User: The target is phosphoribosyl-dephospho-CoA transferase from Klebsiella pneumoniae.

Target sequence: MSSTPRPHDLVWLNHASALEAIAEPWVAQQWRAALPVVVRRDVDDQARIPVGVRGMKREQRAAGWVQAHNIVRCVTPEMLVERERLLGSPFVSQPPVQAAIALTLHPWSWRWGVTGSTGYALATEIPVLHAASDLDLLIRAPQPLDREALREWLARVAQLPCRADTQVETPYGAFALNEWLRDGRALLKTSHGARLTATPWHREE

Starting minibinder: MKLEEFREENKDKDPNDVALYYLYFLEENGLDELFEKALEIMGKEFEDDEEVIDEVFEVLKALSEQ

Predicted starting complex, target first:
């Protein structure tokens, strides 16, 4: 059983005061403990889990921290893409959900899921999707993946009923799949900042 | 070259890619201070932000004009 939430996981807290170090006053007005927060990439001295809070407006993002023992529920991007779950969603008719369903029809050899607005809507049943919403996809890649298989993924993604972006998470950070396959390198976003790399599965040099 | 000039020369390209290509341009031309600032800005976690490119360009524009 994974005990440590990872970036993009949605987590629920046991009480509202578990959310620490929020500077933005709108959070107290709009966020309640019944709503999840999203795990983000950061690090602090206290081994707290870095989280982000989503507001009603797109620009409303607030960074905060939680202690692991205050997390009572965790939903991962991968949990949100079970086919029966997608088909039963109140948002099944929305293009991003239809796109996720289409991807479930192929036997990918890696764990993958949905993040962003689609993930949030699927996890909470809050209607945050609109007709022009992009689909944010995440591939969990603890080991290097076959480049030709990744090209096949992008080819199928290009045929989806909405625009979709794929991030690939390695032990060292996450990068945009299309950047890496096109350019031979990509911006790797890590807990300690970003770097350009051609080798996203290798430790920083 | 200023960021606005770069965007005009690359206006037919995917806007999400143009910010990355500007980072490559800064690296290639030895503009190390701007490059490090651009890395810092582009490395920010913009999860769920479908308009990341606009925010990145606004900050990079301000930096390139200093």
């Amino acid at each position: 059983m994974s005990s440590t939430p990872r970036p993009h996981d949605l987590v629920w807290l046991n009480h509202a005061s578990a959310l620490e170090a929020i500077a933005e006053p709108w959070v107290a007005q709009q966020w309640r403990a019944a709503l999840p927060v999203v795990v983000r990439r950061d690090v602090d001295d206290q081994a707290r889990i870095p989280v982000g809070v989503r507001g009603m407006k797109r620009e409303q993002r607030a960074a905060g921290w939680v202690q692991a023992h205050n997390i009572v529920r965790c939903v991962t991007p991968e949990m949100l893409v079970e086919r029966e779950r997608l088909l039963g969603s109140p948002f099944v008719s929305q293009p991003p959900v239809q796109a996720a369903i289409a991807l479930t029809l192929h036997p990918w050899s890696w764990r993958w899921g949905v993040t962003g607005s689609t993930g949030y809507a699927l996890a909470t049943e809050i209607p945050v999707l609109h007709a022009a919403s992009d689909l944010d996809l995440l591939i969990r890649a603890p080991q290097p993946l076959d480049r030709e298989a990744l090209r096949e993924w992008l080819a199928r993604v290009a045929q989806l009923p909405c625009r979709a972006d794929t991030q690939v998470e390695t032990p060292y950070g996450a990068f945009a799949l299309n950047e890496w396959l096109r350019d031979g390198r990509a911006l790797l976003k890590t807990s300690h900042g970003a770097r350009l790399t051609a080798t996203p599965w290798h430790r920083e040099e | 070259m200023k960021l606005e000039e770069f965007r005009e020369e690359n206006k037919d390209k995917d806007p999400n890619d143009v910010a990355l290509y500007y980072l490559y341009f800064l690296e290639e031309n030895g503009l190390d201070e701007l490059f490090e600032k651009a890395l810092e800005i582009m490395g920010k976690e913009f999860e769920d932000d479908e308009e990341v490119i606009d925010e990145v360009f606004e900050v990079l524009k301000a930096l390139s004009e200093q």

All structures and effects here come from comparing computed models, not from measurements.

What does Y21→M do to the binder?

Advisor: Y21 hydrogen-bonds to target R182. The change is predicted to leave binding about the same. Methionine finds no steady partner, while binder D17 gains a hydrogen bond to target N178, so the tyrosine's bond seems dispensable.

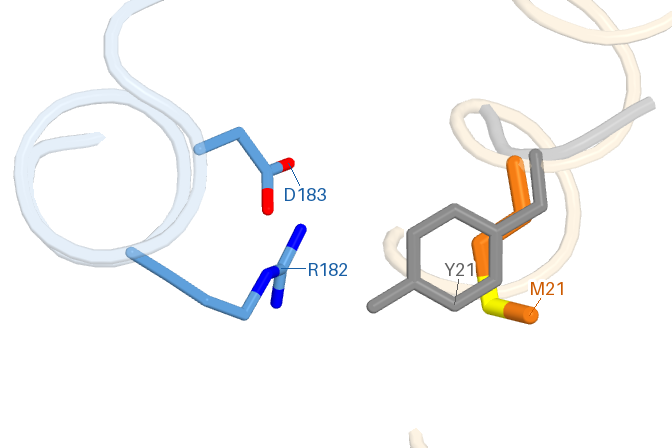
Y21→M beside target R182 and D183, with the old side chain gray, the new one orange and target residues blue. Here and below, any dashes link polar atoms that lie close in one sampled model; the description keeps to bonds found in a majority of the models.

User: And E51→S?

Advisor: E51, in helix 4, only grazes target R58. Predicted binding hardly moves. Serine makes no lasting contact, and there was probably little to lose.

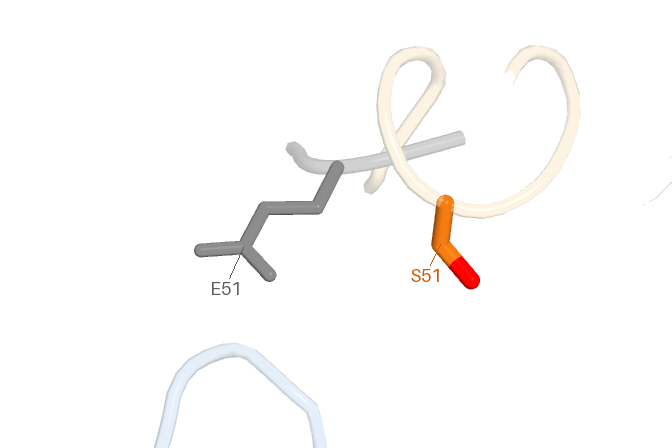
E51→S, with the old binder laid onto the new pose and no target residue near enough to draw.

User: What about L23→M?

Advisor: L23, in helix 2, lightly touches target L187 and L196. Methionine is predicted to impair binding. The binder can no longer be placed reliably, so contacts cannot explain why.

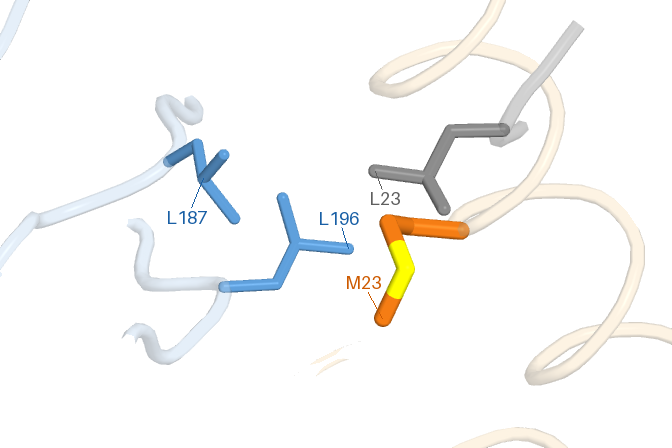
L23→M with target L187 and L196.

User: How does E50→A fare?

Advisor: E50, in helix 4, forms a salt bridge with target R58. No real difference in binding is predicted. The bridge disappears, but binder F46 now packs against target V38, G52 and V53, which may compensate.

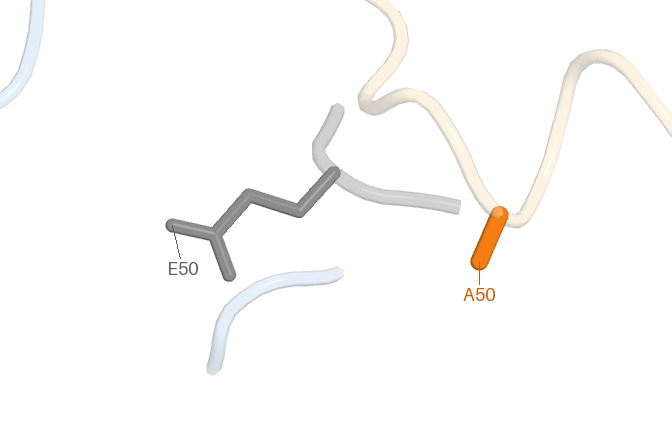
E50→A, with the old binder overlaid on the new pose and no target residue within drawing range.

User: Suppose we combine Y21→F + D49→E + E51→K.

Advisor: Y21 bonds to target R182; in helix 4, D49 has no steady partner and E51 brushes target R58. This candidate is predicted to improve binding greatly and becomes the parent. F21 lies against R182, E49 grazes R58, and K51 is free. Binder F46 gains packing with target V38 and R40. A plain aromatic ring may suit arginine's flat end, but no single change can be credited.

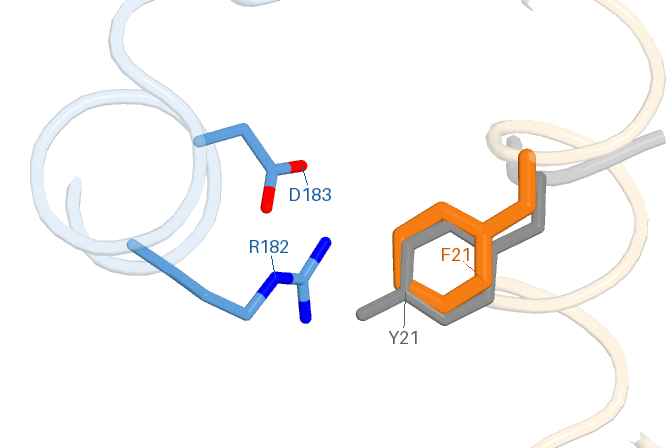
Y21→F with target R182 and D183.

User: What follows from L20→I + M42→A + E45→D?

Advisor: L20 rests on target E179, M42 skims target L187 and K189, and loop residue E45 holds target R41 by a salt bridge, packing and a hydrogen bond to its backbone. Together the changes are predicted to impair binding severely. I20 adds L187 and A42 keeps its faint contacts, but D45 loses the bridge and binder Y24 lets go of target D183. Either loss could contribute.

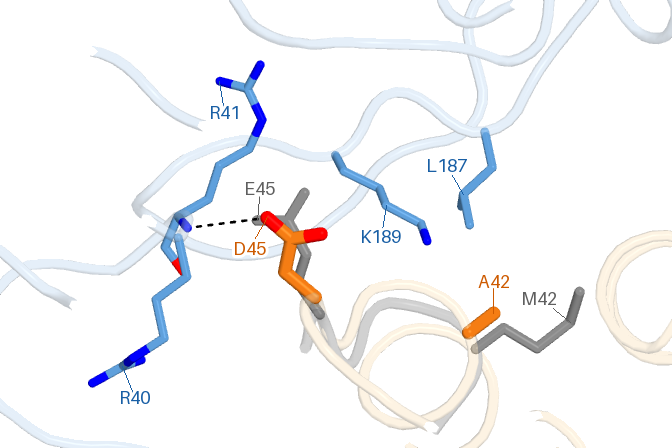
E45→D and M42→A with target R40, R41, L187 and K189.

User: And L39→I alone?

Advisor: L39, in helix 3, sits against target A194 and R195. Modelled binding is essentially unchanged. Isoleucine keeps both and adds target L187, while binder L23 leaves target L196, perhaps an even trade.

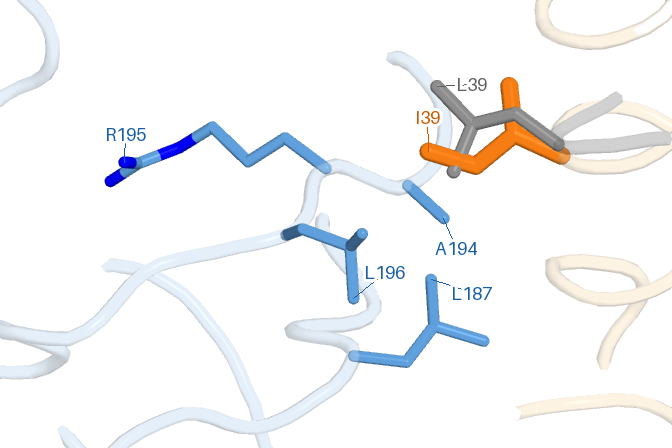
L39→I with target L187, A194, R195 and L196.

User: What about F21→S + L39→F + D48→M?

Advisor: F21 covers target R182, L39 meets target A194 and R195, and loop residue D48 pairs with target R58 while touching E59. A large impairment of binding is predicted, with no trustworthy pose. Losing a ring, adding bulk or removing a charge could each be responsible.

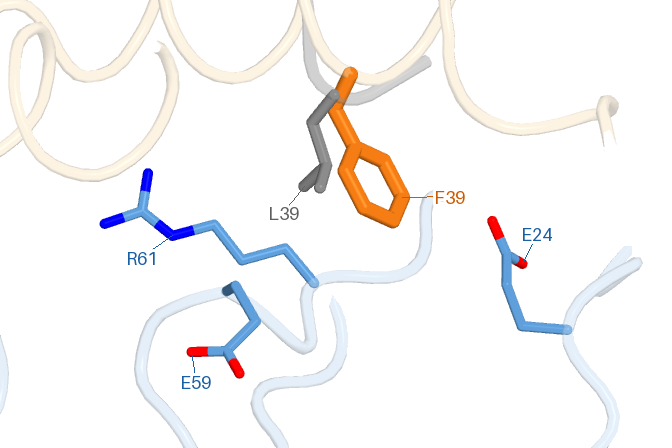
L39→F with target E24, E59 and R61, the old binder laid onto the new pose.

User: What does D17→T do?

Advisor: D17, in helix 2, makes a salt bridge with target R182. Threonine is predicted to improve binding, and this candidate becomes the parent. T17 hydrogen-bonds to the same arginine. Because acidic target E179 lies nearby, a neutral polar group may fit better than another negative charge.

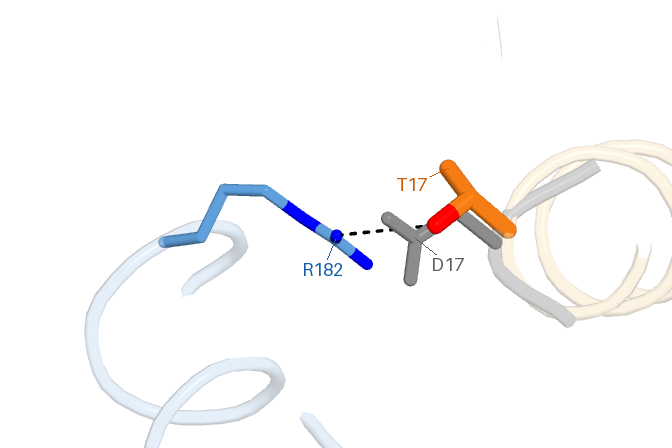
D17→T with target R182.

User: And Y24→Q?

Advisor: Y24, in helix 2, hydrogen-bonds to target D183 and lies against D183, R185 and L196. This change is predicted to impair binding sharply. Glutamine holds none of these, and binder F21 comes off target R182. The ring probably anchors the helix in a way that a flexible amide cannot.

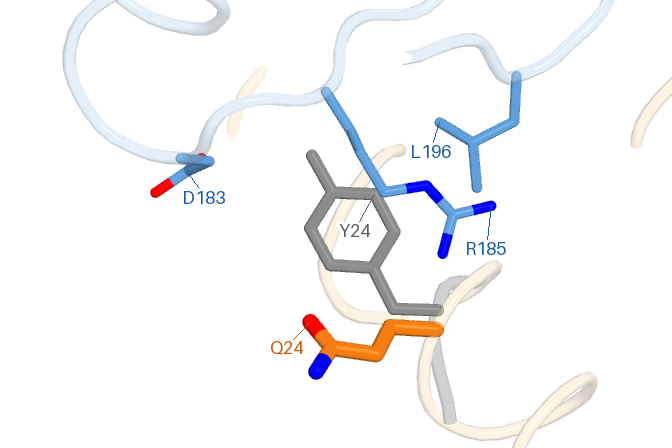
Y24→Q with target D183, R185 and L196.

User: How about F25→Y + E33→K + E45→D?

Advisor: F25 and E33 have no steady target contact, while E45 grips target R41. Binding is predicted to improve slightly, so all three changes enter the parent. Y25 and K33 remain unengaged. D45 keeps the packing and backbone bond without the salt bridge, and binder K44 gains a backbone hydrogen bond with target K189. That bond may help, though the changes cannot be separated.

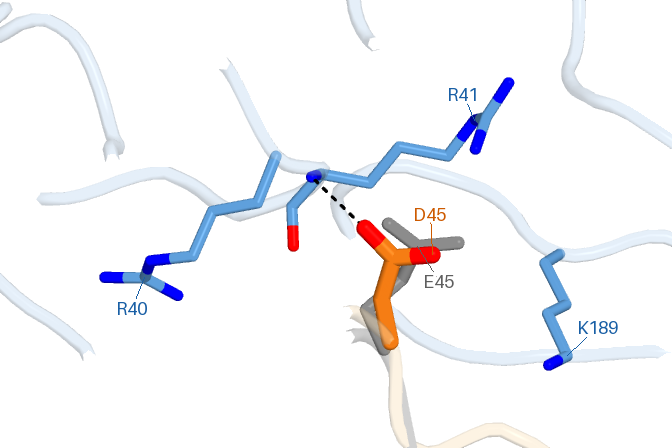
E45→D with target R40, R41 and K189.

User: What comes of K44→W + D45→E + E50→Q?

Advisor: These residues engage target K189, R41 and R58, respectively. Predicted binding stays level with the parent. W44 merely brushes K189 and Q50 loses R58, while E45 restores the R41 salt bridge, so gains and losses may cancel.

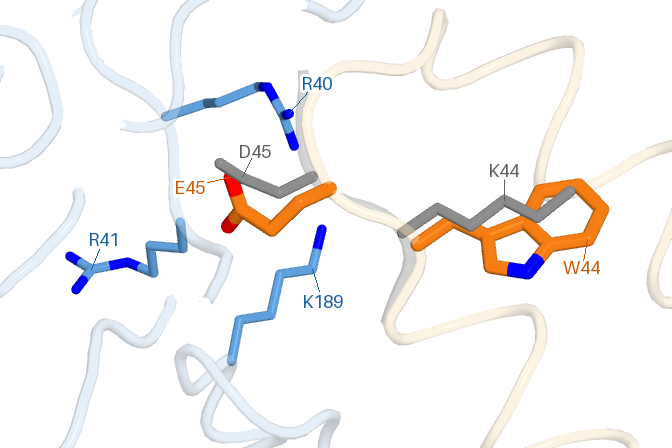
D45→E and K44→W with target R40, R41 and K189.

User: And D45→M + F46→Y + D48→E, all in the loop?

Advisor: D45 holds target R41, F46 nestles among target V38, R40, G52, V53, R54 and R61, and D48 pairs with target R58. The set is predicted to impair binding heavily. The pose shifts: M45 loses contact, Y46 moves to target H8, Q167 and K189, and E48 turns to R61. The phenylalanine's pocket may not accept a hydroxyl, although that change is not isolated.

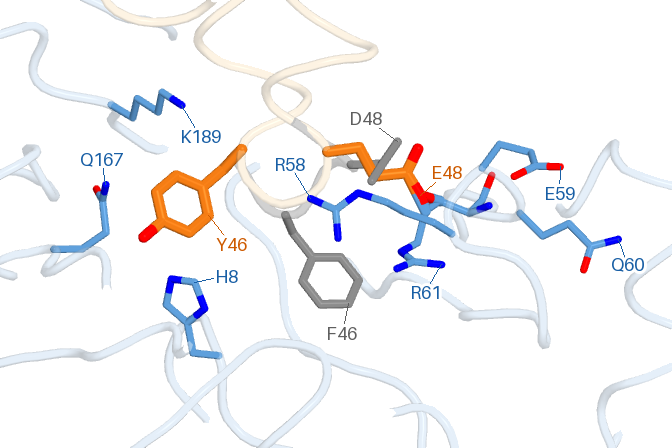
F46→Y and D48→E with target H8, R58, R61, Q167 and K189, the old binder laid onto the new pose.

User: What about M42→Y + D45→E + D48→N?

Advisor: M42 skims target L187 and K189, while D45 and D48 hold target R41 and R58. Predicted binding is strongly impaired. Y42 settles on L187, but E45 loses R41, and N48 swaps its salt bridge for a bond to the backbone of target E59. The charge at binder position 48 may help seat the loop.

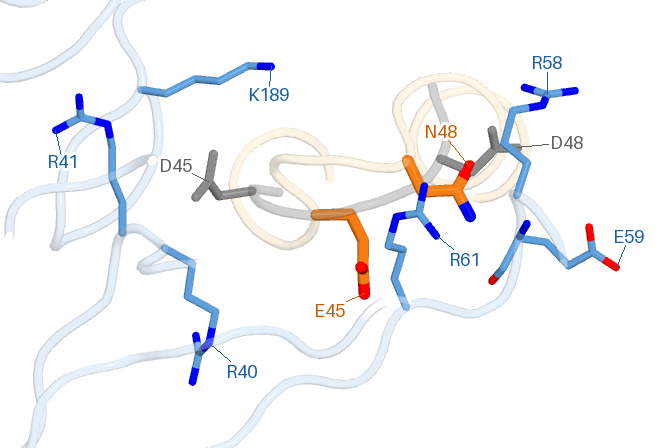
D48→N and D45→E with target R41, R58, E59 and R61.

User: How does F21→H + F35→D + E50→W compare?

Advisor: F21 lies on target R182, F35 in helix 3 covers target L196, and E50 pairs with target R58. The combination is predicted to impair binding. H21 bonds to target D183, which loses its bond to binder Y24; W50 leans on R58, and D35 has no steady partner. An acid is plausibly a poor match for the leucine's nonpolar surface.

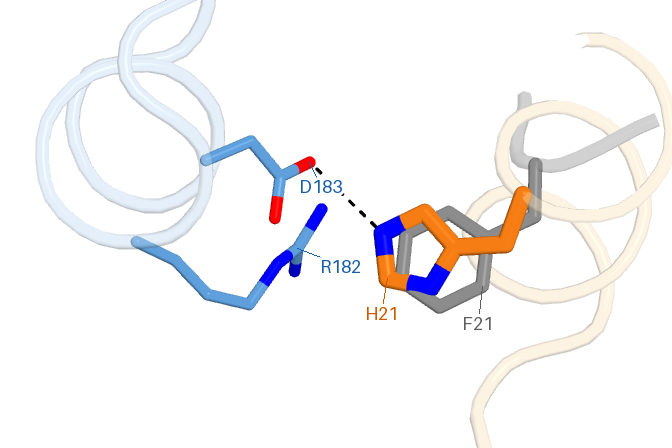
F21→H with target R182 and D183.

User: And L20→A + E27→F + D45→Q?

Advisor: L20 meets target E179, E27 forms a salt bridge with target R185, and D45 holds target R41. These changes are predicted to impair binding greatly. No dependable pose emerges, so lost packing and charge pairing are only possible causes.

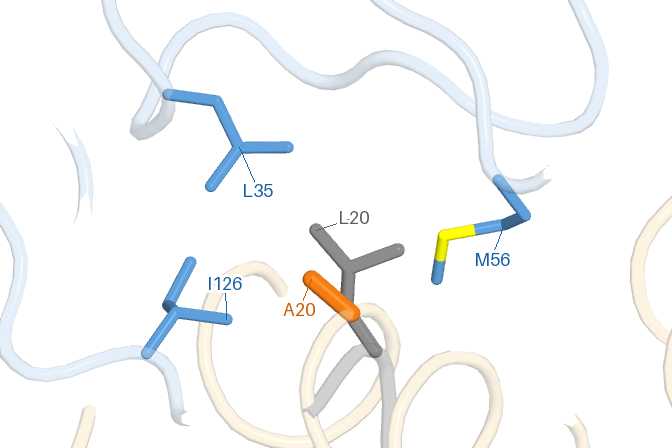
L20→A with target L35, M56 and I126, the old binder overlaid on the new pose.

User: What does L39→M do?

Advisor: L39 contacts target A194 and R195. Binding is expected to stay much the same. Like isoleucine, methionine keeps both and reaches target L187, suggesting that several aliphatic shapes fit.

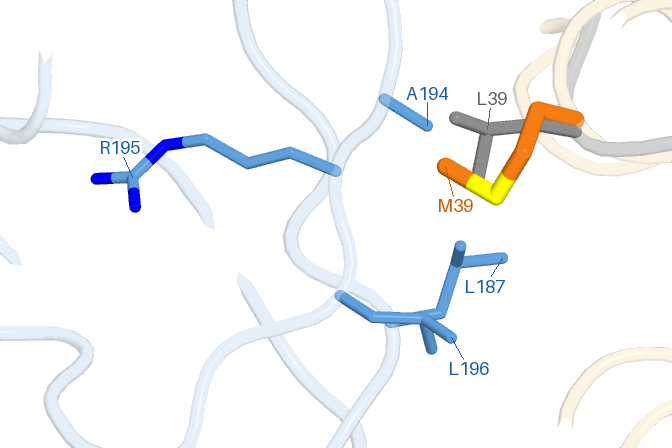
L39→M with target L187, A194, R195 and L196.

User: And T17→D + F35→M + L60→V?

Advisor: T17 now only grazes target R182, F35 covers target L196, and L60 has no steady target contact. The candidate is predicted to impair binding severely. D17 regains its salt bridge but sits near target E179, where repulsion may cost it. M35 keeps L196, V60 stays unengaged, and binder L39 loses target A194 and R195, so the cause may be shared.

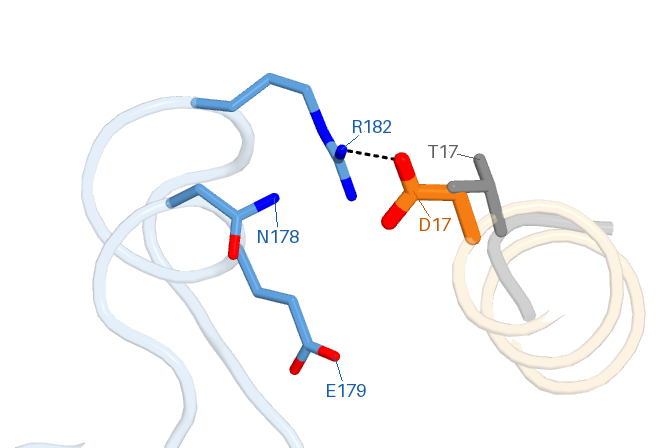
T17→D with target N178, E179 and R182.

User: Which design comes out best, and what does this target want?

Advisor: The best carries D17→T + Y21→F + F25→Y + E33→K + E45→D + D49→E + E51→K, which together are predicted to improve binding greatly over the start, with a confidently modelled interface.

Final sequence: MKLEEFREENKDKDPNTVALFYLYYLEENGLDKLFEKALEIMGKDFEDEEKVIDEVFEVLKALSEQ

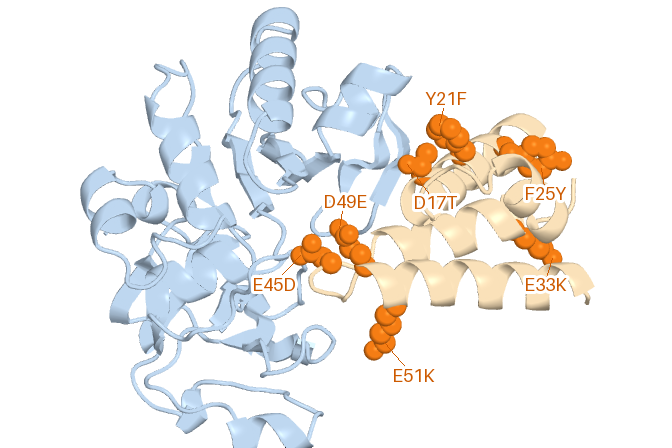
The final complex, with the target pale blue, the binder pale orange and side chains that differ from the start as orange spheres.

On binder helix 2, the predictions favor tyrosine at 24 against target D183, R185 and L196, leucine at 23, and threonine over aspartate at 17, each supported by a single change. The best design also sets L20 on target E179, F21 on target R182, and acidic E27 and E28 beside target R185.

On helix 3, they favor nonpolar side chains at 35 and 39 over target A194 to L196, with leucine, isoleucine or methionine serving at 39. In the loop, they favor F46 in the pocket around target V38 and V53, an acid at 45 by target R41, and D48 by target R58, though this evidence comes from combined changes. Binder positions 50 and 51 are tolerant.

The predictions argue against removing the ring at 24 or putting methionine at 23 and, less certainly, against an acid at 35, a hydroxyl at 46 or a neutral residue at 48.